# Fitting a helical minibinder to a Sphingomonas globin

The site on this globin domain-containing protein from Sphingomonas posed a mixed chemical problem: its helices displayed greasy side chains right beside charged and polar ones. A binder has to cover such nonpolar surface without leaving the neighbouring charges cut off from both water and a partner.

Target sequence: MHARQIEQIRDTFVHVLFDPERAAGVFYGRLFDLAPETRPLFKSDMDEQGRVLIRSLATIITGLSRFDAMVPTLTDLAIRHDGYGVRRDHYAIVGTAIIDMLEVVCPDDFDDSVRAAWIEAYGLIADTMIAAAYPPSPNADAITG

Starting 63-residue minibinder: SKYEFLLKQKSALPKVKNEKDRKTMEKLIDDLIEASENGDPEFNKKFFNFLKSPEFWKFLERT

Backbone model:
Amino acid sequence: MHARQIEQIRDTFVHVLFDPERAAGVFYGRLFDLAPETRPLFKSDMDEQGRVLIRSLATIITGLSRFDAMVPTLTDLAIRHDGYGVRRDHYAIVGTAIIDMLEVVCPDDFDDSVRAAWIEAYGLIADTMIAAAYPPSPNADAITG
Amino acid sequence: SKYEFLLKQKSALPKVKNEKDRKTMEKLIDDLIEASENGDPEFNKKFFNFLKSPEFWKFLERT
């Protein structure tokens, strides 16, 4: 990611940081509209889960300039989500819900360039988590590329 | 609230080890707290400009 894209992400994320309860509420509303089957995966207090979600996003966004250093954190997060029953296809739906939430909380700052920056950042995060939870091959002695 | 957000950031200042950087950030946060308390009509603009600044994101990395 370019430094300009990280700046765009941080400039729009401040609206989430300032009011995390509103942002989380919008996110869960969209997530459950897009994927009603995900609702049973959220068994604890939704207010607490919302705060955890926003704190996790803040940690990841703070570390975007050093993304290689974030890989262990994302790996651990992915393994925990696999244990909850989250599947590969849920990552795409979550990304859509995050971007839709951002459009609601930052309508004046969220143009096509900012949207593209967020799609790229989420793609890096999701690809890292998917690779950690769902490795492509269990056969370690067959190296074909 | 924005006021409570600023108080939370102020409570994290001891994690900034460089004394000059810590005092500079403390002044920026305190000026915003004072602007909030005094009803500064430009407070919202100043608040979001601070959150977008490179200084604030460096502060987040340290805390």

All structures and outcomes here were computed, and none was tested at the bench.

## The contacts of helices 3 and 4

The first mutant had glutamine in place of Trp57, a residue on the binder's fourth helix that lay against the target's Arg10, Leu17, Ile61 and Thr62. Predicted affinity was lower, and tryptophan stayed. The mutant could not be placed reliably on the target. A broad indole ring can span several side chains at once, and the smaller, polar glutamine probably could not.

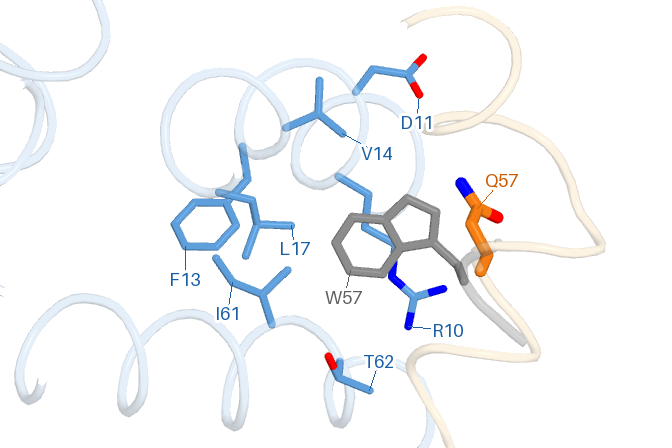
Glutamine (orange) in place of Trp57 (gray), with target residues in blue, including Arg10, Leu17, Ile61 and Thr62. Only one of the repeated predictions is pictured each time, with dashes for its possible hydrogen bonds; a bond that most other predictions lack is treated as absent in the text.

On helix 3, tyrosine was tried in place of Leu51, which touched the target's Val14. The modelled interaction got weaker, so the change was dropped. No dependable binding geometry emerged, perhaps because a long, rigid phenol ring did not fit the space that leucine occupied.

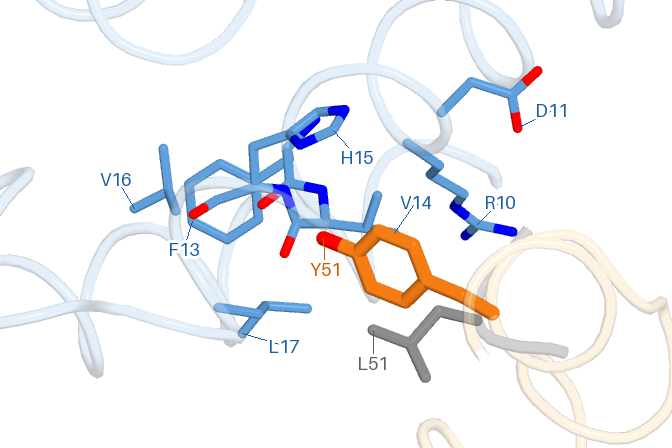
Tyrosine in place of Leu51, overlaid on the earlier pose near target Phe13, Val14 and Leu17.

Next came isoleucine in place of Leu51, the same neighbour of target Val14. Predicted affinity was about the same, and leucine was retained. The binder sat differently, however, with Ile51 against the target's Leu17, so the tie did not show that the two isomers were interchangeable within one arrangement.

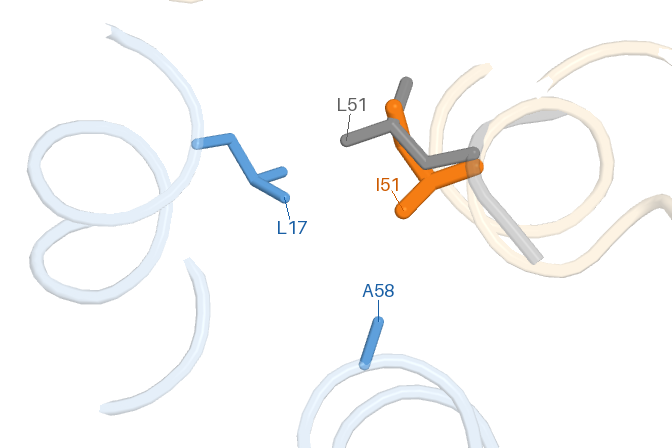
Isoleucine in place of Leu51, shown in the mutant's pose with target Leu17 and Ala58.

Another mutant put tyrosine in place of Asn44, which had no consistent contact with the target. Predicted affinity was higher, making this the best design so far. Tyr44 rested on the target's Phe18, and the binder's Phe48 now reached that ring too. Binder Lys2 gained a hydrogen bond to the Phe18 backbone and Leu51 picked up target Leu17, while Lys52 left target Asp11. The added ring probably helped enclose Phe18 in a way the short asparagine could not.

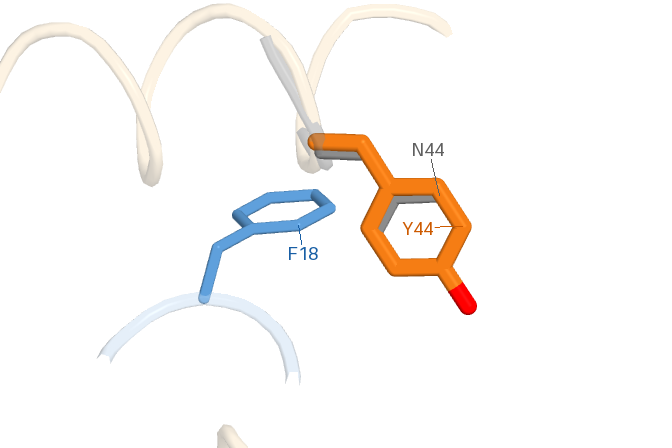
Tyrosine in place of Asn44, beside target Phe18.

Three changes then came together: aspartate in place of Tyr44, alanine in place of Lys52 and leucine in place of Phe56. The old residues touched the target's Phe18, Val14 and Leu17, respectively. The modelled interaction got far weaker, and the set was discarded. There was no trustworthy pose to inspect. Each change removed nonpolar surface, a plausible cause, but their shares could not be separated.

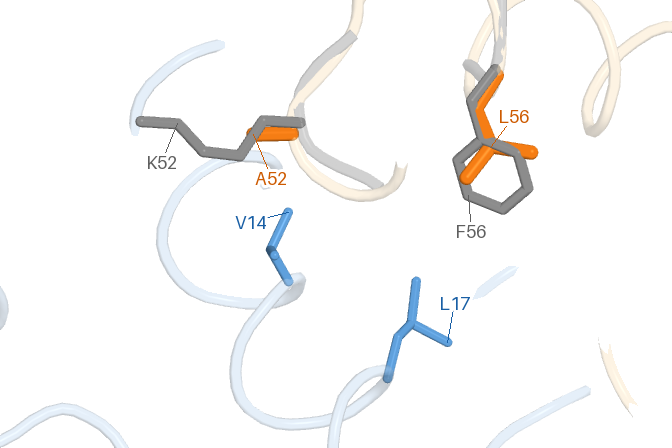
Alanine in place of Lys52 and leucine in place of Phe56, overlaid on the earlier pose with target Val14 and Leu17.

A different combination had leucine in place of Gln9, asparagine in place of Tyr44 and lysine in place of Leu60. Gln9 had no regular partner, whereas Tyr44 met target Phe18 and Leu60 met target Thr62. Predicted affinity fell steeply, and none of these was kept. The binder's position became uncertain. Giving up the Tyr44 ring probably contributed, and placing a charge at a packing position may have added to the cost.

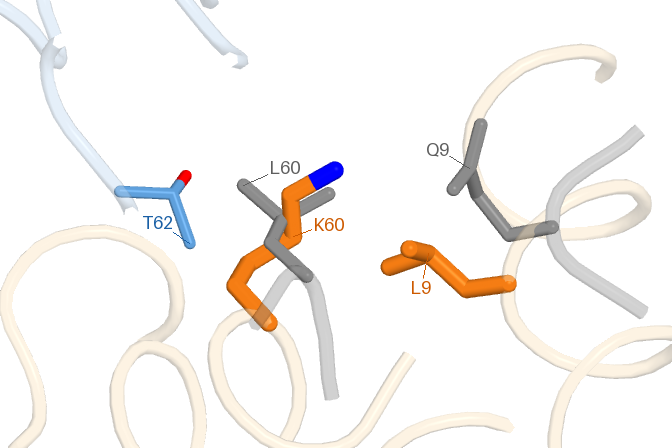
Lysine in place of Leu60 and leucine in place of Gln9, with target Thr62.

The next mutant carried asparagine in place of Leu51, phenylalanine in place of Leu60 and glutamine in place of Glu61. By now Leu51 touched the target's Val14, Leu17 and Phe18. The other two leaned on target Thr62, and Glu61 also formed a salt bridge with target Arg10. The result was a much weaker modelled interaction, and all three were rejected. No clear pose was found. A polar amide in a greasy patch and the loss of an ion pair were both reasonable suspects, though neither was isolated.

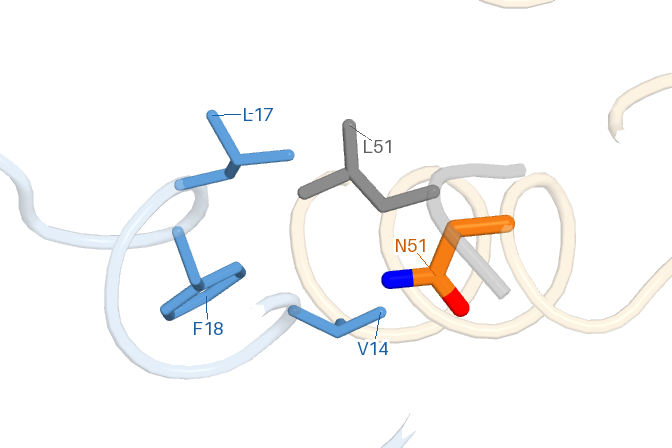
Asparagine in place of Leu51, overlaid on the earlier pose with target Val14, Leu17 and Phe18.

Isoleucine in place of Leu51 was then tried in the design containing Tyr44, where the leucine lay among target Val14, Leu17 and Phe18. Predicted affinity was far lower, so leucine stayed. The model could not settle on a placement. Isoleucine branches closer to the backbone, a shape the starting binder may have accommodated by shifting, but which apparently did not suit the arrangement with Tyr44.

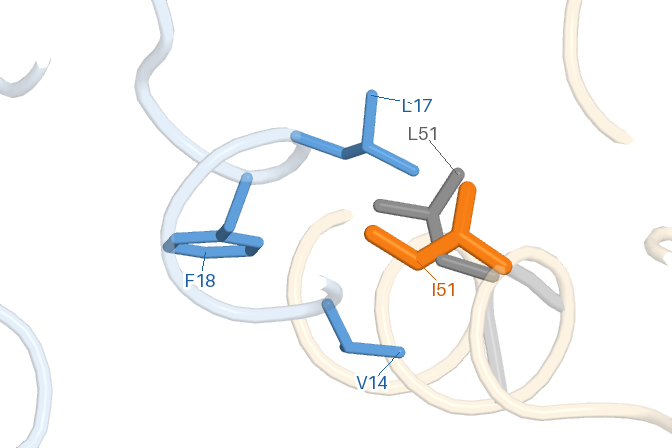
Isoleucine in place of Leu51, with target Val14, Leu17 and Phe18.

Tyrosine in place of Phe47 added a hydroxyl to a ring that touched the target's Phe18. The modelled interaction got stronger, and this became the best design so far. Tyr47 still lay on Phe18, so the contacts did not explain the gain.

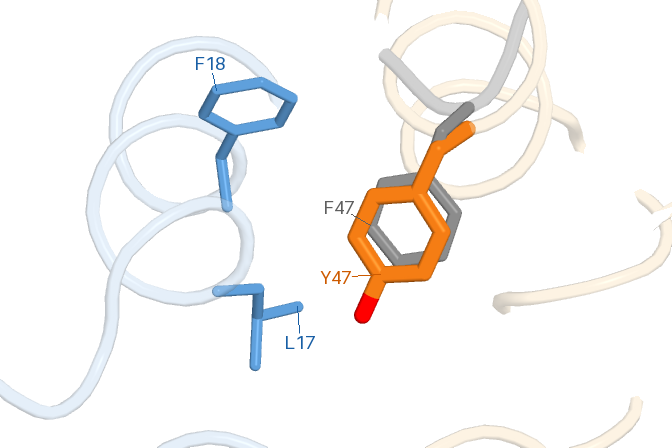
Tyrosine in place of Phe47, near target Leu17 and Phe18.

## The C-terminal end and the aromatic contacts

At the binder's tip, asparagine went in place of Thr63, which only grazed the target's Arg55. Predicted affinity hardly moved, and threonine was retained. Asn63 made no lasting contact, consistent with a chain end that contributed little.

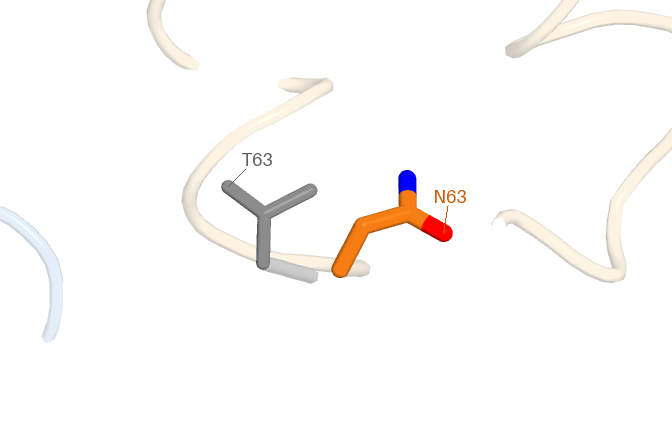
Asparagine in place of Thr63, with no target residue near enough to draw.

Tyrosine in place of Trp57 exchanged one aromatic for another against the target's Arg10, Leu17, Ile61 and Thr62. This made the modelled interaction far weaker, and tryptophan remained. No convincing pose was obtained. Taken with the glutamine mutant, the result suggested that this position depended on the size and shape of indole, beyond simply being aromatic.

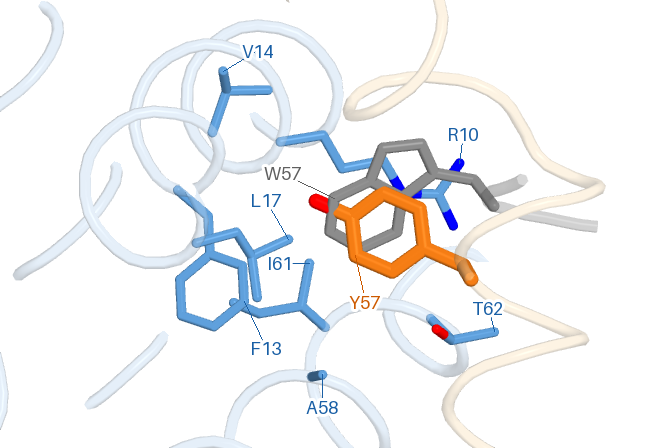
Tyrosine in place of Trp57, among target residues including Arg10, Leu17, Ile61 and Thr62.

One mutant combined tyrosine in place of Phe48, phenylalanine in place of Glu61 and aspartate in place of Thr63. Phe48 covered target Val14, His15 and Phe18, Glu61 paired with target Arg10 and touched Thr62, and Thr63 brushed target Arg55. Predicted affinity was much lower, and the changes were dropped. Tyr48 no longer reached His15, Phe61 kept Thr62 but could not form the salt bridge, and Asp63 had no stable partner. The binder's Trp57 and Leu60 both lost target Thr62, although Trp57 gained target Phe13. The cost may have been spread across these disturbed contacts.

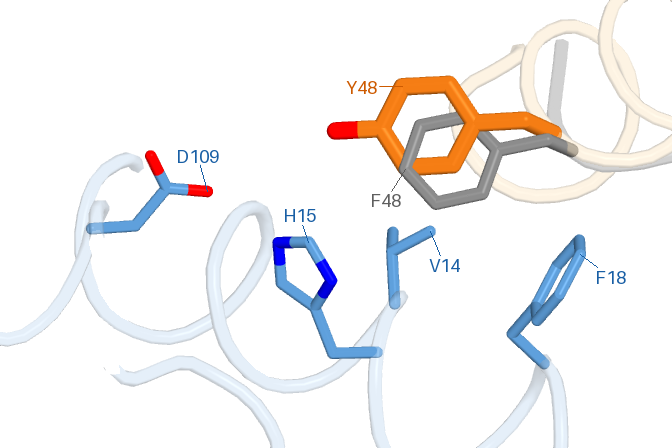
Tyrosine in place of Phe48, with target Val14, His15, Phe18 and Asp109.

## Charged positions on helices 1 and 2

Glutamate in place of Lys8 reversed a charge on helix 1. The lysine had been near the target's Arg55 in the starting model but had no persistent contact at this stage. Predicted affinity rose, giving a new best design so far. Glu8 and the binder's Glu4 both lay against target Arg51 and formed salt bridges with it. That attraction apparently outweighed Glu4 approaching the like-charged target Glu21, along with the loss of contacts from binder Leu51, Leu60 and Glu61 to target Val14, Thr62 and Arg10, respectively.

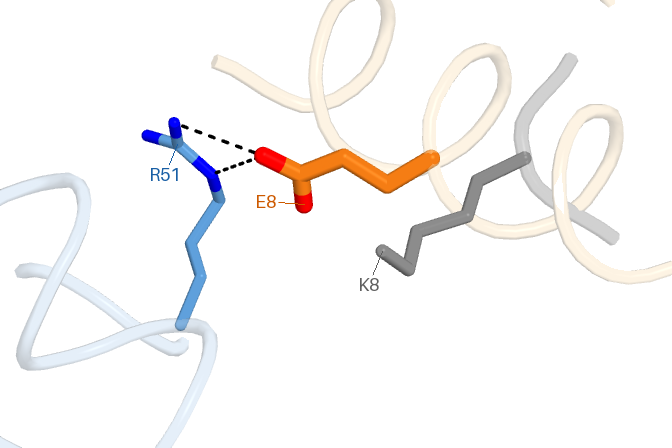
Glutamate in place of Lys8, with target Arg51.

Alanine was then put in place of Glu8, the partner of target Arg51. The modelled interaction weakened, so glutamate was carried forward. Ala8 made no regular contact, and Glu4 also let go of Arg51, although Leu60 regained target Thr62. This suggested that the negative charge was useful in itself, beyond the removal of lysine.

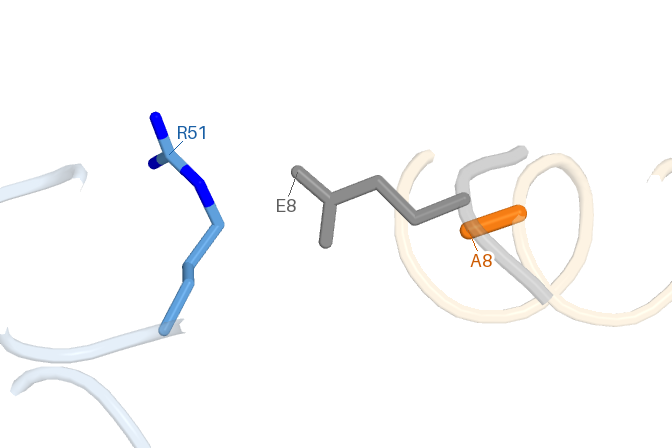
Alanine in place of Glu8, with target Arg51.

On helix 2, asparagine in place of Asp30 neutralized a residue with no steady partner on the target. Predicted affinity was essentially unchanged, and aspartate stayed. Asn30 did not engage the target either, which probably explained the indifference.

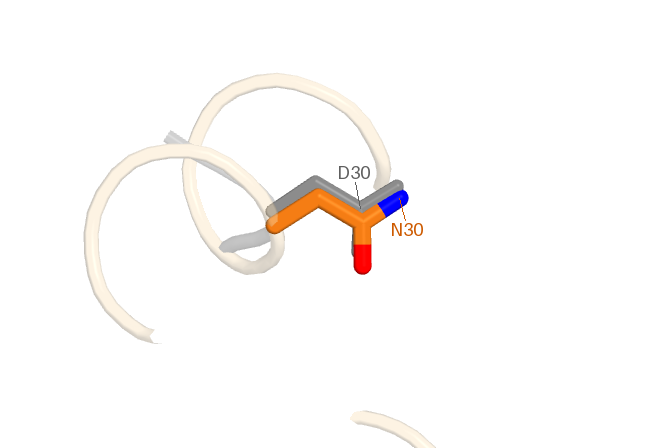
Asparagine in place of Asp30, with no target residue within drawing range.

Lysine in place of Glu34 flipped the charge of another helix 2 residue outside the interface. The modelled interaction was about as strong as before, and the change was not adopted. Lys34 found no partner. A salt bridge between binder Glu61 and target Arg66 disappeared without evident cost.

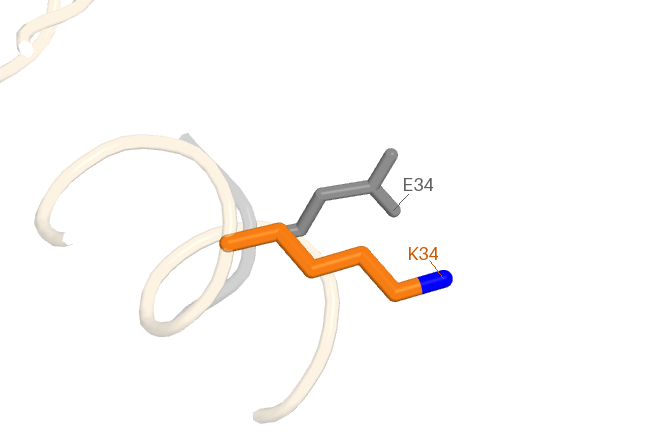
Lysine in place of Glu34, with no target residue close enough to show.

## Around the target's Arg55, Thr62 and Leu17

A further mutant had lysine in place of Gln9, lysine in place of Pro54 and methionine in place of Leu60. At this point Gln9 hydrogen-bonded to the target's Arg55, Leu60 rested on the same arginine, and Pro54 had no consistent contact. Predicted affinity was higher, and all three entered the best design so far. Neither lysine held on to the target, while Met60 lay against target Thr62. Binder Leu51, Phe56 and Glu61 recovered their contacts with target Val14, Leu17 and Arg10, respectively. Binder Ser1 lost a backbone hydrogen bond to target Glu21, and Glu4 no longer sat near that carboxylate or pressed against target Arg51. Helix 4 may have seated better, but no single change could be credited.

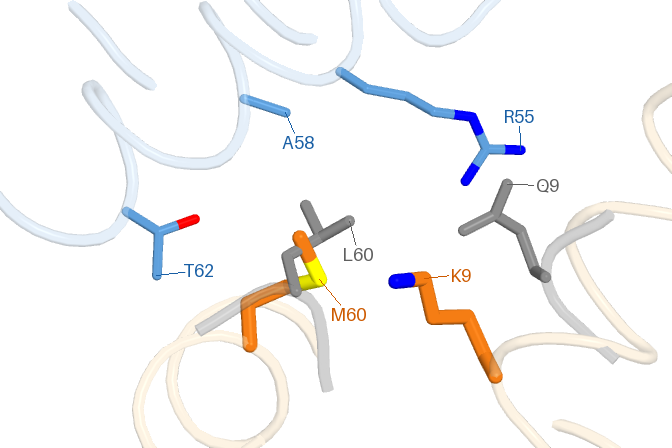
Methionine in place of Leu60 and lysine in place of Gln9, with target Arg55, Ala58 and Thr62.

Valine was tried in place of Phe56, which lay against the target's Leu17. The modelled interaction got weaker, and phenylalanine was kept. Val56 had no lasting contact, probably because it was too short to reach, and a new salt bridge from binder Lys54 to target Glu7 did not make up the difference.

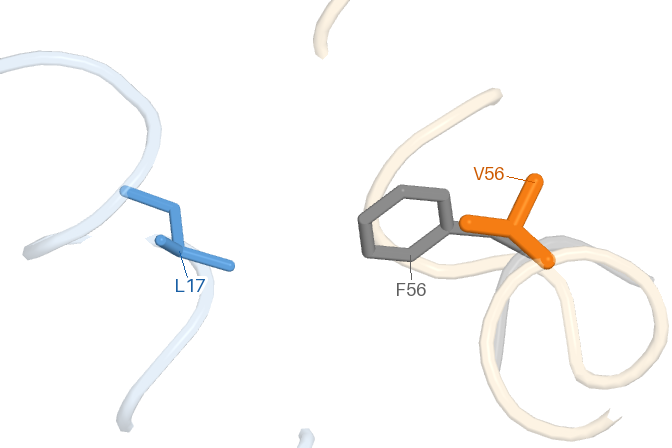
Valine in place of Phe56, with target Leu17.

## The interface as a whole

The best design overall carried Glu8, Lys9, Tyr44, Tyr47, Lys54 and Met60. Its predicted affinity was far higher than that of the starting binder, and its interface was modelled with confidence.

Final sequence: SKYEFLLEKKSALPKVKNEKDRKTMEKLIDDLIEASENGDPEFYKKYFNFLKSKEFWKFMERT

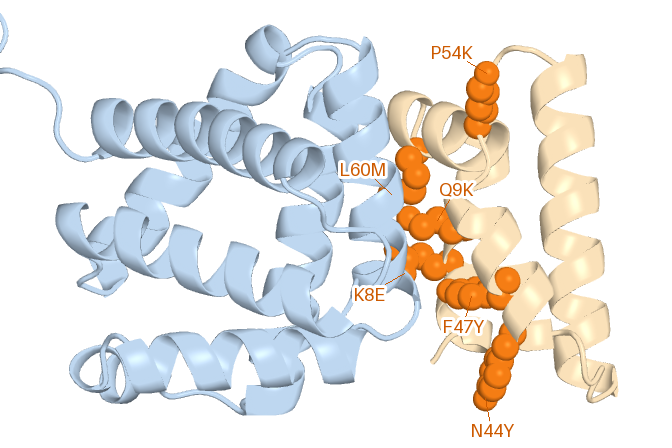
The final complex, with the target in pale blue, the binder in pale orange and side chains that differ from the start as orange spheres.

The predictions favored a binder that covered the target's Val14, Leu17 and Phe18 with large, well-fitted side chains. Binder Tyr44, Tyr47 and Phe48 gathered around Phe18, with Lys2 hydrogen-bonding to its backbone. Leu51 touched all three target residues, flanked by Lys52 on Val14 and Phe56 on Leu17. Tryptophan was preferred at binder position 57, spanning target Arg10, Leu17, Ile61 and Thr62, with Met60 alongside.

Around that patch, the predictions favored acidic residues facing the target's arginines. Binder Glu8 paired with Arg55 in the final model and with Arg51 earlier, so its charge seemed more certain than its partner. Binder Glu61 paired with target Arg10 and hydrogen-bonded to Ser65, though it was never changed alone. The changes to avoid, by these predictions, were smaller side chains at binder positions 56 and 57, loss of the ring at 44 or the acid at 8, and replacement of Leu51, even by isoleucine once Tyr44 was present.